The target was a bacterial DUF86 domain-containing protein.

Target sequence: MELEARKLLEDIRLAADRITSFIAGESLDTFRANELLRSAVERQFEIIGEALHRLERFSPAIAARISDYRRIIAFRNILIHGYDIIDVEVVWDAASIKLSVLKRQVEELAQSS

Starting minibinder: HIMTKTDLYFNLAEALNEEVGDDSELFVALERALHDVFERVKNGEETAVKILEEEFKKVEKEHAELLKNKKSFKKYEKLKKEARKILKKFDAQ

Here is the predicted structure of the unmutated complex.
């Protein structure tokens, strides 16, 4: 695996781990009430989406092994362009439920020879 | 597989980005329309397909000048078709 692809996968993994840490012990209700927390989580999703976008351009075959990568890139685009209409429940569900699949897939790819 | 409301959101976001992502003015207009569709679907007002049709009629009225551009109109029609497929699947489950 090329060094650039390994770097991008590591950037994704670290950002995903930060989100997990940030929301530890939180609920949807506390997430709604905490703008600082929401901003931090959203920023990490923007990092993930940008890294996935670069990975897709650099190595489309590797990006394709992340099942939701197009949805995450699209989510990043909405976070940037549609900041005033971000759905807090969708961000919470992405962080609390969907993220684990991304983390597993990225870890599996990073461990391949 | 059951499409959750969050799955619906992400499927619509993907369709928007794939079909319209290179047309920033149309992207913003359709992003807002799809947000309104999503909020109405969450509220359980009507079938999701009917909601889409109603909201996109508003887009056609409010953004008529934008849609006179042939390239923008083609992208709009493609997105509308893809969004309808997604919402039909959501309604059917």
């Amino acid at each position: 695996m090329e060094l650039e692809a390994r770097k991008l996968l590591e950037d994704i993994r670290l950002a995903a781990d930060r989100i997990t840490s940030f929301i530890a012990g939180e609920s949807l209700d506390t997430f709604r009430a905490n703008e600082l927390l929401r901003s931090a989580v959203e920023r990490q999703f923007e990092i993930i989406g940008e890294a996935l976008h670069r990975l897709e351009r650099f190595s489309p075959a590797i990006a394709a092994r992340i099942s939701d990568y197009r949805r995450i890139i699209a989510f990043r685009n909405i976070l940037i362009h549609g900041y005033d209409i971000i759905d807090v429940e969708v961000v919470w569900d992405a962080a609390s439920i969907k993220l684990s699949v991304l983390k597993r897939q990225v870890e599996e790819l990073a461990q391949s020879s | 597989h059951i499409m959750t409301k969050t799955d619906l959101y992400f499927n619509l976001a993907e369709a928007l980005n794939e079909e319209v992502g290179d047309d920033s003015e149309l992207f913003v207009a359709l992003e807002r329309a799809l947000h309104d569709v999503f909020e109405r679907v969450k509220n359980g007002e009507e079938t999701a397909v009917k909601i889409l049709e109603e909201e996109f009629k508003k887009v056609e009225k409010e953004h008529a000048e934008l849609l006179k551009n042939k390239k923008s109109f083609k992208k709009y029609e493609k997105l509308k078709k893809e969004a309808r497929k997604i919402l039909k699947k959501f309604d059917a489950q």

Every structure described here was modeled, and every verdict on binding is a prediction drawn from those models, with nothing measured.

## Step 1: position 6

T6->Q was predicted to destabilize the complex severely. In the starting design, T6 on binder helix 1 lay against target D93 and hydrogen-bonded to it. The variant could not be placed reliably, so its contacts are unknown, but glutamine may be too long for a spacing that suits threonine. The starting design remained the template, the best design so far and the basis for the next substitution.

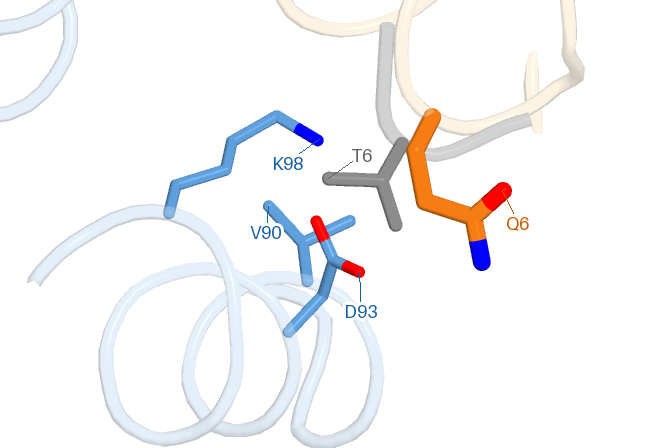
Binder T6->Q near target V90, D93 and K98, with the old side chain in gray, the new one in orange and the target residues in blue. Throughout, dashed lines are the polar contacts of just the one model drawn; a bond that most other predictions lack is treated as absent in the text.

## Step 2: positions 9 and 42

Y9->I/K42->R scored far below the template and was dropped. Binder Y9, on helix 1, had rested against target F75 and V90, while K42, on helix 2, formed a salt bridge with target D87. No dependable binding mode emerged. Since arginine keeps the positive charge, I would suspect the loss of the aromatic ring first, but the two substitutions were not separated.

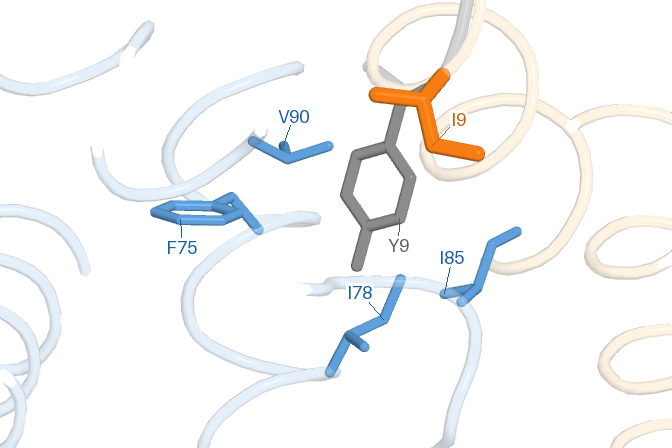
Binder Y9->I with target F75, I78, I85 and V90.

## Step 3: position 7

With D7->T, predicted binding was much weaker, and the template kept its aspartate. This helix 1 residue had made a salt bridge to target K98. Neutral threonine cannot supply that charge pairing, which is a plausible cause, although the variant's position on the target was too uncertain to inspect.

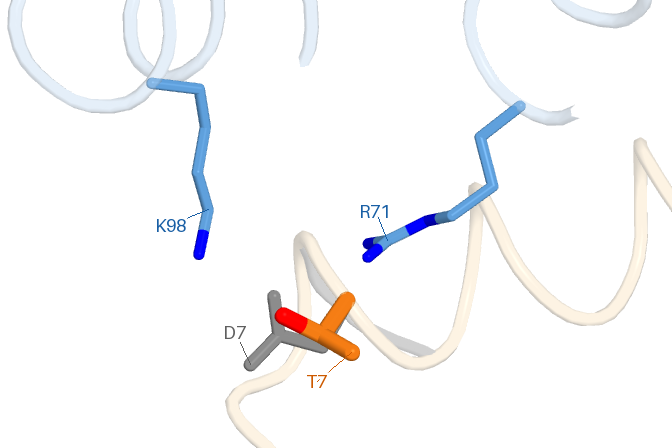
Binder D7->T, overlaid on the template's pose, beside target R71 and K98.

## Step 4: position 39

E39->Q was predicted to strengthen binding. On binder helix 2, E39 had held its negative charge close to that of target D87, whereas Q39 hydrogen-bonded to the same residue. The amide has nearly the same reach as the acid, so it probably turned a repulsion into an attraction with little steric cost. This variant became the template.

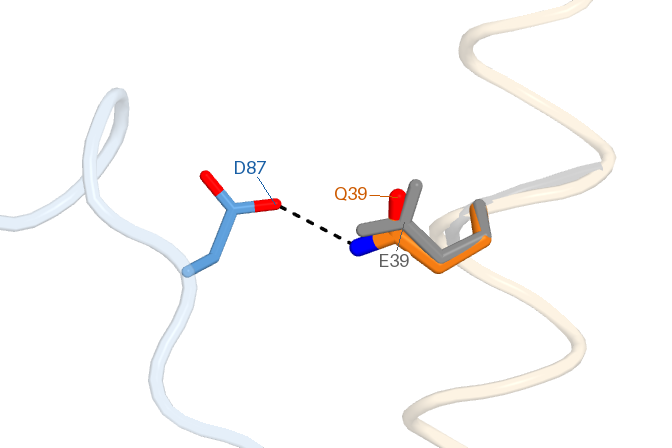
Binder E39->Q next to target D87.

## Step 5: position 10

F10->V was predicted to weaken binding sharply and was not kept. From binder helix 1, F10 had reached a largely nonpolar patch formed by target R71, F75, V90 and A94. The valine variant gave no trustworthy arrangement. A short, beta-branched side chain probably falls short of this patch, and it is also less comfortable in a helix.

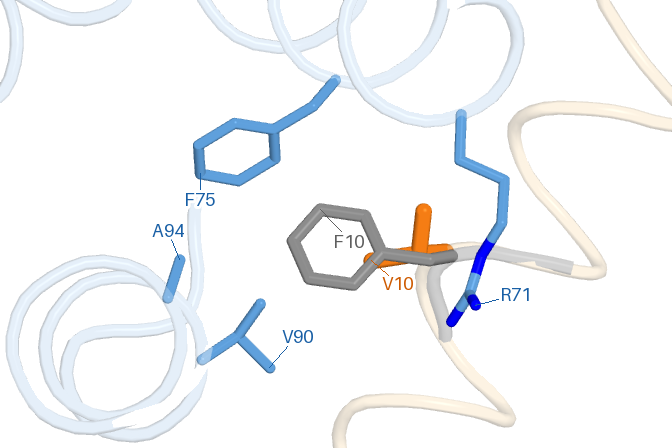
Binder F10->V among target R71, F75, V90 and A94.

## Step 6: position 11

N11->Y scored about level with the template, which stayed as it was. Binder N11, on helix 1, had only grazed target R71. Tyrosine lay against that arginine, and binder T6 picked up a contact with target K98. Aromatic rings often pair well with arginine, but here the extra contact brought no clear predicted benefit.

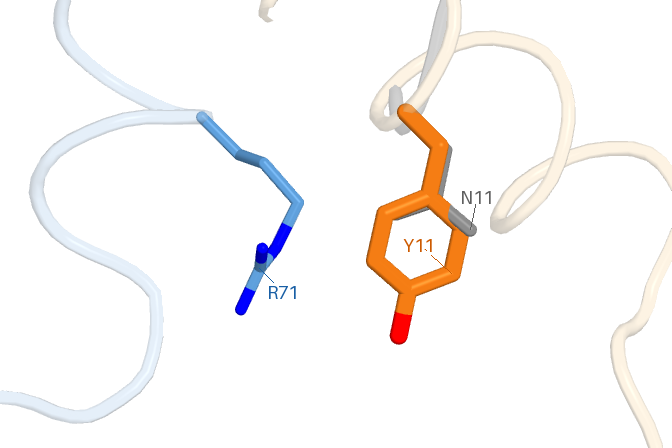
Binder N11->Y alongside target R71.

## Step 7: position 17

N17->F was predicted to destabilize the complex greatly, so asparagine stayed. On binder helix 1, N17 had touched target A74 and hydrogen-bonded to target N77. Phenylalanine contacted both, and target I73 as well, but could not make the hydrogen bond. The site seems to favor a compact polar partner for N77 over a broader hydrophobic contact.

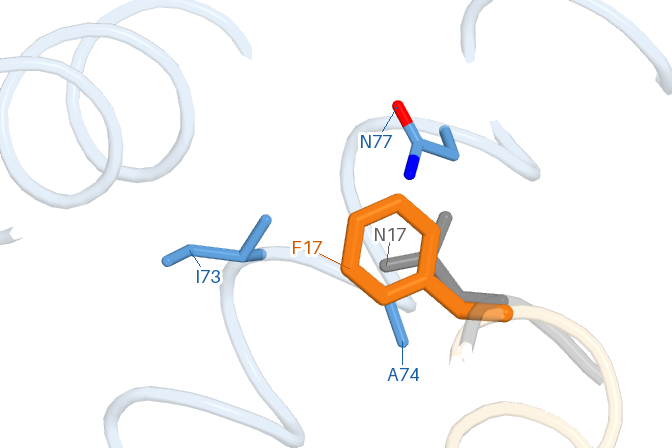
Binder N17->F with target I73, A74 and N77.

## Step 8: positions 10 and 14

Predicted binding was far weaker for F10->S/E14->D, and neither substitution was carried forward. In the template, binder F10 covered the patch around target F75, and E14, a turn along helix 1, leaned on target R70 and R71. The variant had no convincing placement. Small, polar serine would be expected to give up the hydrophobic contact, though this step alone could not apportion the loss.

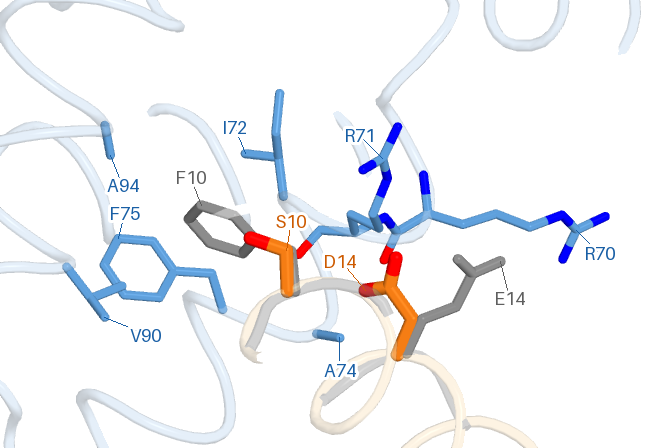
Binder F10->S/E14->D, overlaid on the template's pose, with target R70, R71, I72, A74, F75, V90 and A94.

## Step 9: position 11

N11->D left predicted binding essentially unchanged, and the template retained N11. Where the binder's asparagine had brushed target R71, aspartate formed a salt bridge. An exposed ion pair may gain little over the interactions with water that it replaces. Together with the tyrosine result, this suggested a tolerant position.

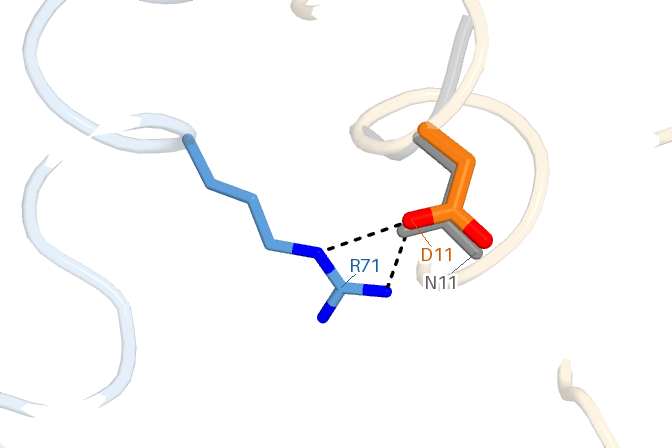
Binder N11->D beside target R71.

## Step 10: position 14

E14->W scored below the template and was set aside. Tryptophan rested on target R70 and R71, as glutamate had. Elsewhere, binder A13 gained a contact with target I78, while binder F10 lost its contact with target A94. The bulky indole may have shifted helix 1 into a poorer fit.

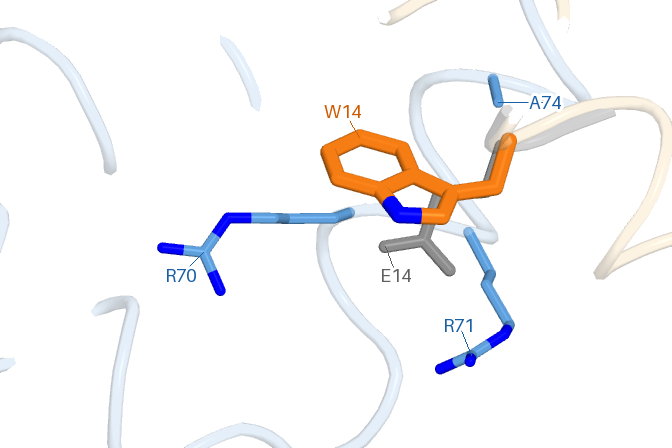
Binder E14->W near target R70, R71 and A74.

## Step 11: positions 7 and 27

D7->F/F27->S was predicted to weaken binding drastically and was discarded. It removed both the helix 1 carboxylate that paired with target K98 and the helix 2 ring that lay against target H81. The modeled complex was too uncertain to show new contacts. The result agreed with the earlier loss of charge at binder position 7, but either substitution could have contributed.

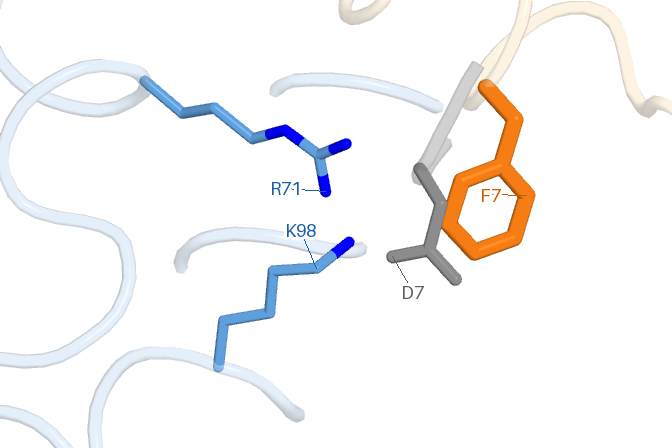
Binder D7->F with target R71 and K98.

## Step 12: position 13

A13->W scored far below the template, which kept its alanine. Binder A13 sat on helix 1, just within reach of target A74 and I78. Such light contact can look like room to grow, yet the tryptophan variant found no reliable fit. Most likely the gap was too narrow for an indole.

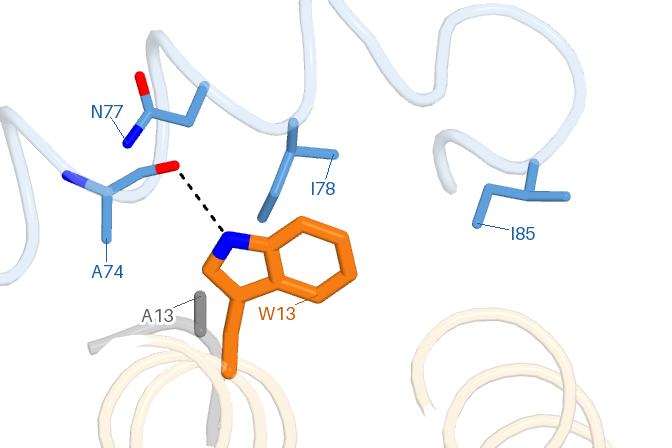
Binder A13->W among target A74, N77, I78 and I85.

## Step 13: positions 27 and 35

With F27->Q/H35->I, both on binder helix 2, predicted binding was weaker, and the template stood. F27 had lain against target H81, whereas Q27 only skimmed target N77 and H81. I35 still touched target I85 but lacked the histidine's hydrogen bond to its backbone.

Binder E31 also changed partners, leaving target G82 and I85 to contact and hydrogen-bond with H81, and binder A13 settled against target A74. These gains apparently did not offset the losses, which cannot be assigned to either substitution alone.

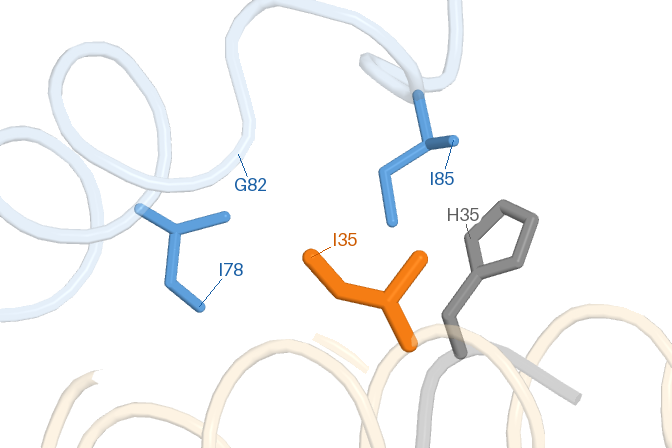
Binder H35->I near target I78, G82 and I85.

## Step 14: position 10

F10->L was predicted to stabilize the complex, and it joined Q39 in the template. Leucine kept the contacts with target R71 and F75 but gave up those with V90 and A94, so the contacts alone do not explain the gain. Perhaps leucine, longer than valine and well suited to a helix, reached the essential part of the patch while fitting more easily than a rigid ring.

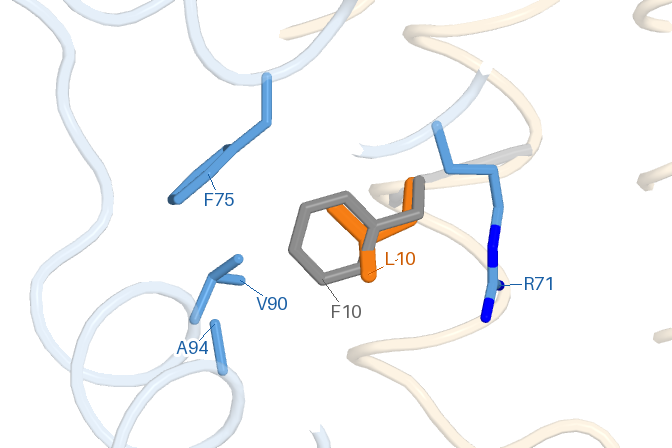
Binder F10->L among target R71, F75, V90 and A94.

## Step 15: position 14

E14->D, this time alone, scored about the same as the template and was not adopted. Aspartate preserved the contacts with target R70 and R71 and added a salt bridge to R70, with no evident reward. That tolerance points toward serine as the main problem in step 8, although the template now had leucine at position 10.

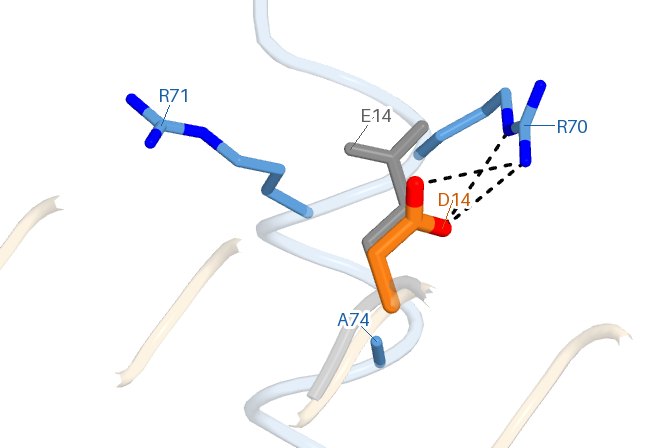
Binder E14->D with target R70, R71 and A74.

## Step 16: position 6

T6->Y was predicted to weaken binding, so threonine stayed. Tyrosine spread across target E89, V90 and D93, hydrogen-bonding to E89 instead of D93. Binder Y9 lost its contact with target F75, and binder H35 its packing against target I85. Binder E31 gained contact with target G82 and a hydrogen bond to the Y83 backbone, but came near the like charge of target D84. The larger side chain seems to have disturbed the seating of both helices.

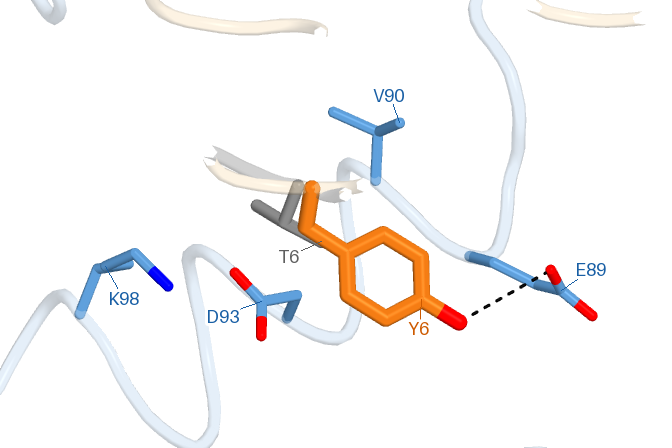
Binder T6->Y near target E89, V90, D93 and K98.

## Step 17: positions 14 and 31

E14->Q/E31->A scored above the template and replaced it. Binder Q14 rested on target R70 and R71 as before. On helix 2, E31 had contacted target I78 and I85 and hydrogen-bonded to the G82 backbone, whereas A31 hardly reached the two isoleucines. Binder E18 regained the salt bridge to target R70 seen in the starting design, and binder F27 added a contact with target N77.

Removing a carboxylate from beside nonpolar residues may have helped, as may removing a negative charge next to binder E18. Neither substitution was tried alone, so the credit belongs to the pair.

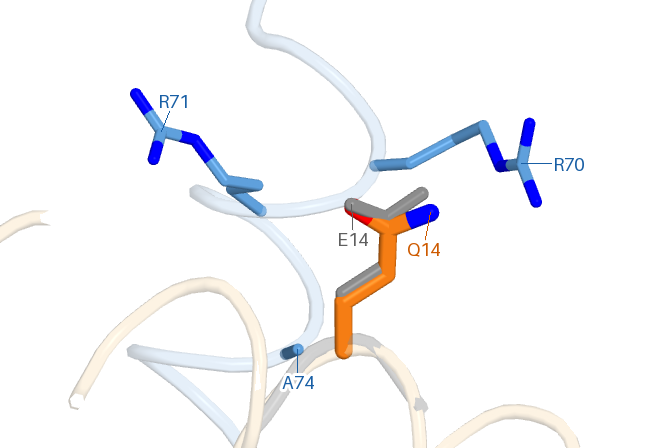
Binder E14->Q beside target R70, R71 and A74.

## Step 18: positions 6 and 39

T6->W/Q39->R was predicted to destabilize the complex substantially, falling far below the template, and was rejected. Tryptophan covered target V90, D93, A94 and K98 but lost threonine's hydrogen bond to D93. R39 made no lasting target contact, although its charge might have suited D87, the hydrogen-bond partner of Q39.

Binder D7 also lost its salt bridge to target K98, and binder Y9 a hydrogen bond to the target I85 backbone. Crowding at position 6 would fit the earlier results, but the arginine may share the blame.

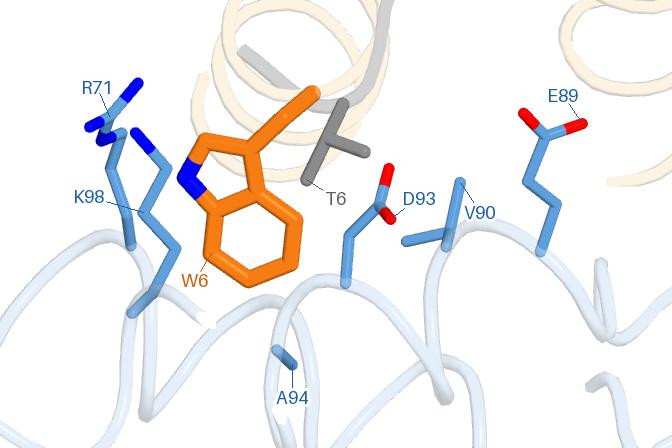
Binder T6->W with target R71, E89, V90, D93, A94 and K98.

## The final design

The best design was the template from step 17, carrying F10->L/E14->Q/E31->A/E39->Q. Its predicted binding was far stronger than that of the starting design, and its interface was modeled with confidence.

Final sequence: HIMTKTDLYLNLAQALNEEVGDDSELFVALARALHDVFQRVKNGEETAVKILEEEFKKVEKEHAELLKNKKSFKKYEKLKKEARKILKKFDAQ

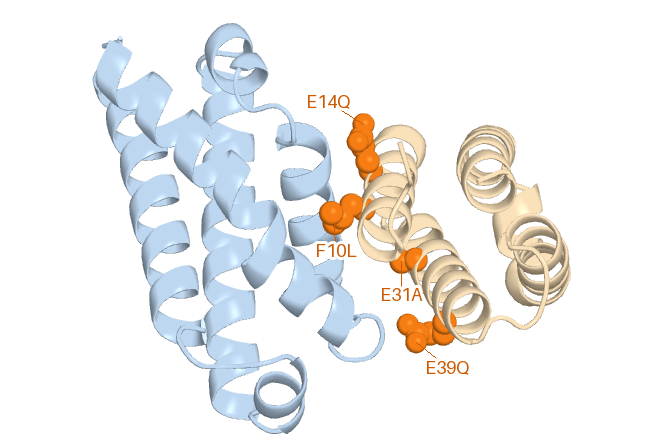
The whole final complex, with the target in pale blue, the binder in pale orange and the side chains that differ from the start as orange spheres.

## What this target wants

On binder helix 1, the predictions favored hydrophobic side chains of sufficient reach: Y9 against target F75 and V90, and L10 against target R71 and F75. At position 10, leucine outranked phenylalanine, and valine did far worse. Around these they favored compact polar residues, with T6 hydrogen-bonding to target D93, D7 pairing with target R71 and K98, and N17 hydrogen-bonding to target N77. Binder E18 added a salt bridge to target R70. Position 11 was permissive, and position 14 accepted acids or an amide better than tryptophan.

On binder helix 2, the favored design placed aromatic F27 against target N77 and H81, and H35 in a hydrogen bond with the target I85 backbone. Basic R32 paired with target D84, and K42 with target D87 and E89, though none of these binder residues was varied alone. Beside target D87, position 39 did better as a neutral amide than as an acid. Alanine at position 31 was favored in combination with Q14.

The predictions argued against bulky side chains at binder positions 6, 13 and 17, against losing the charge at 7, and against a short residue at 10. They rewarded side chains matched in size and polarity to their site more consistently than they rewarded added contacts.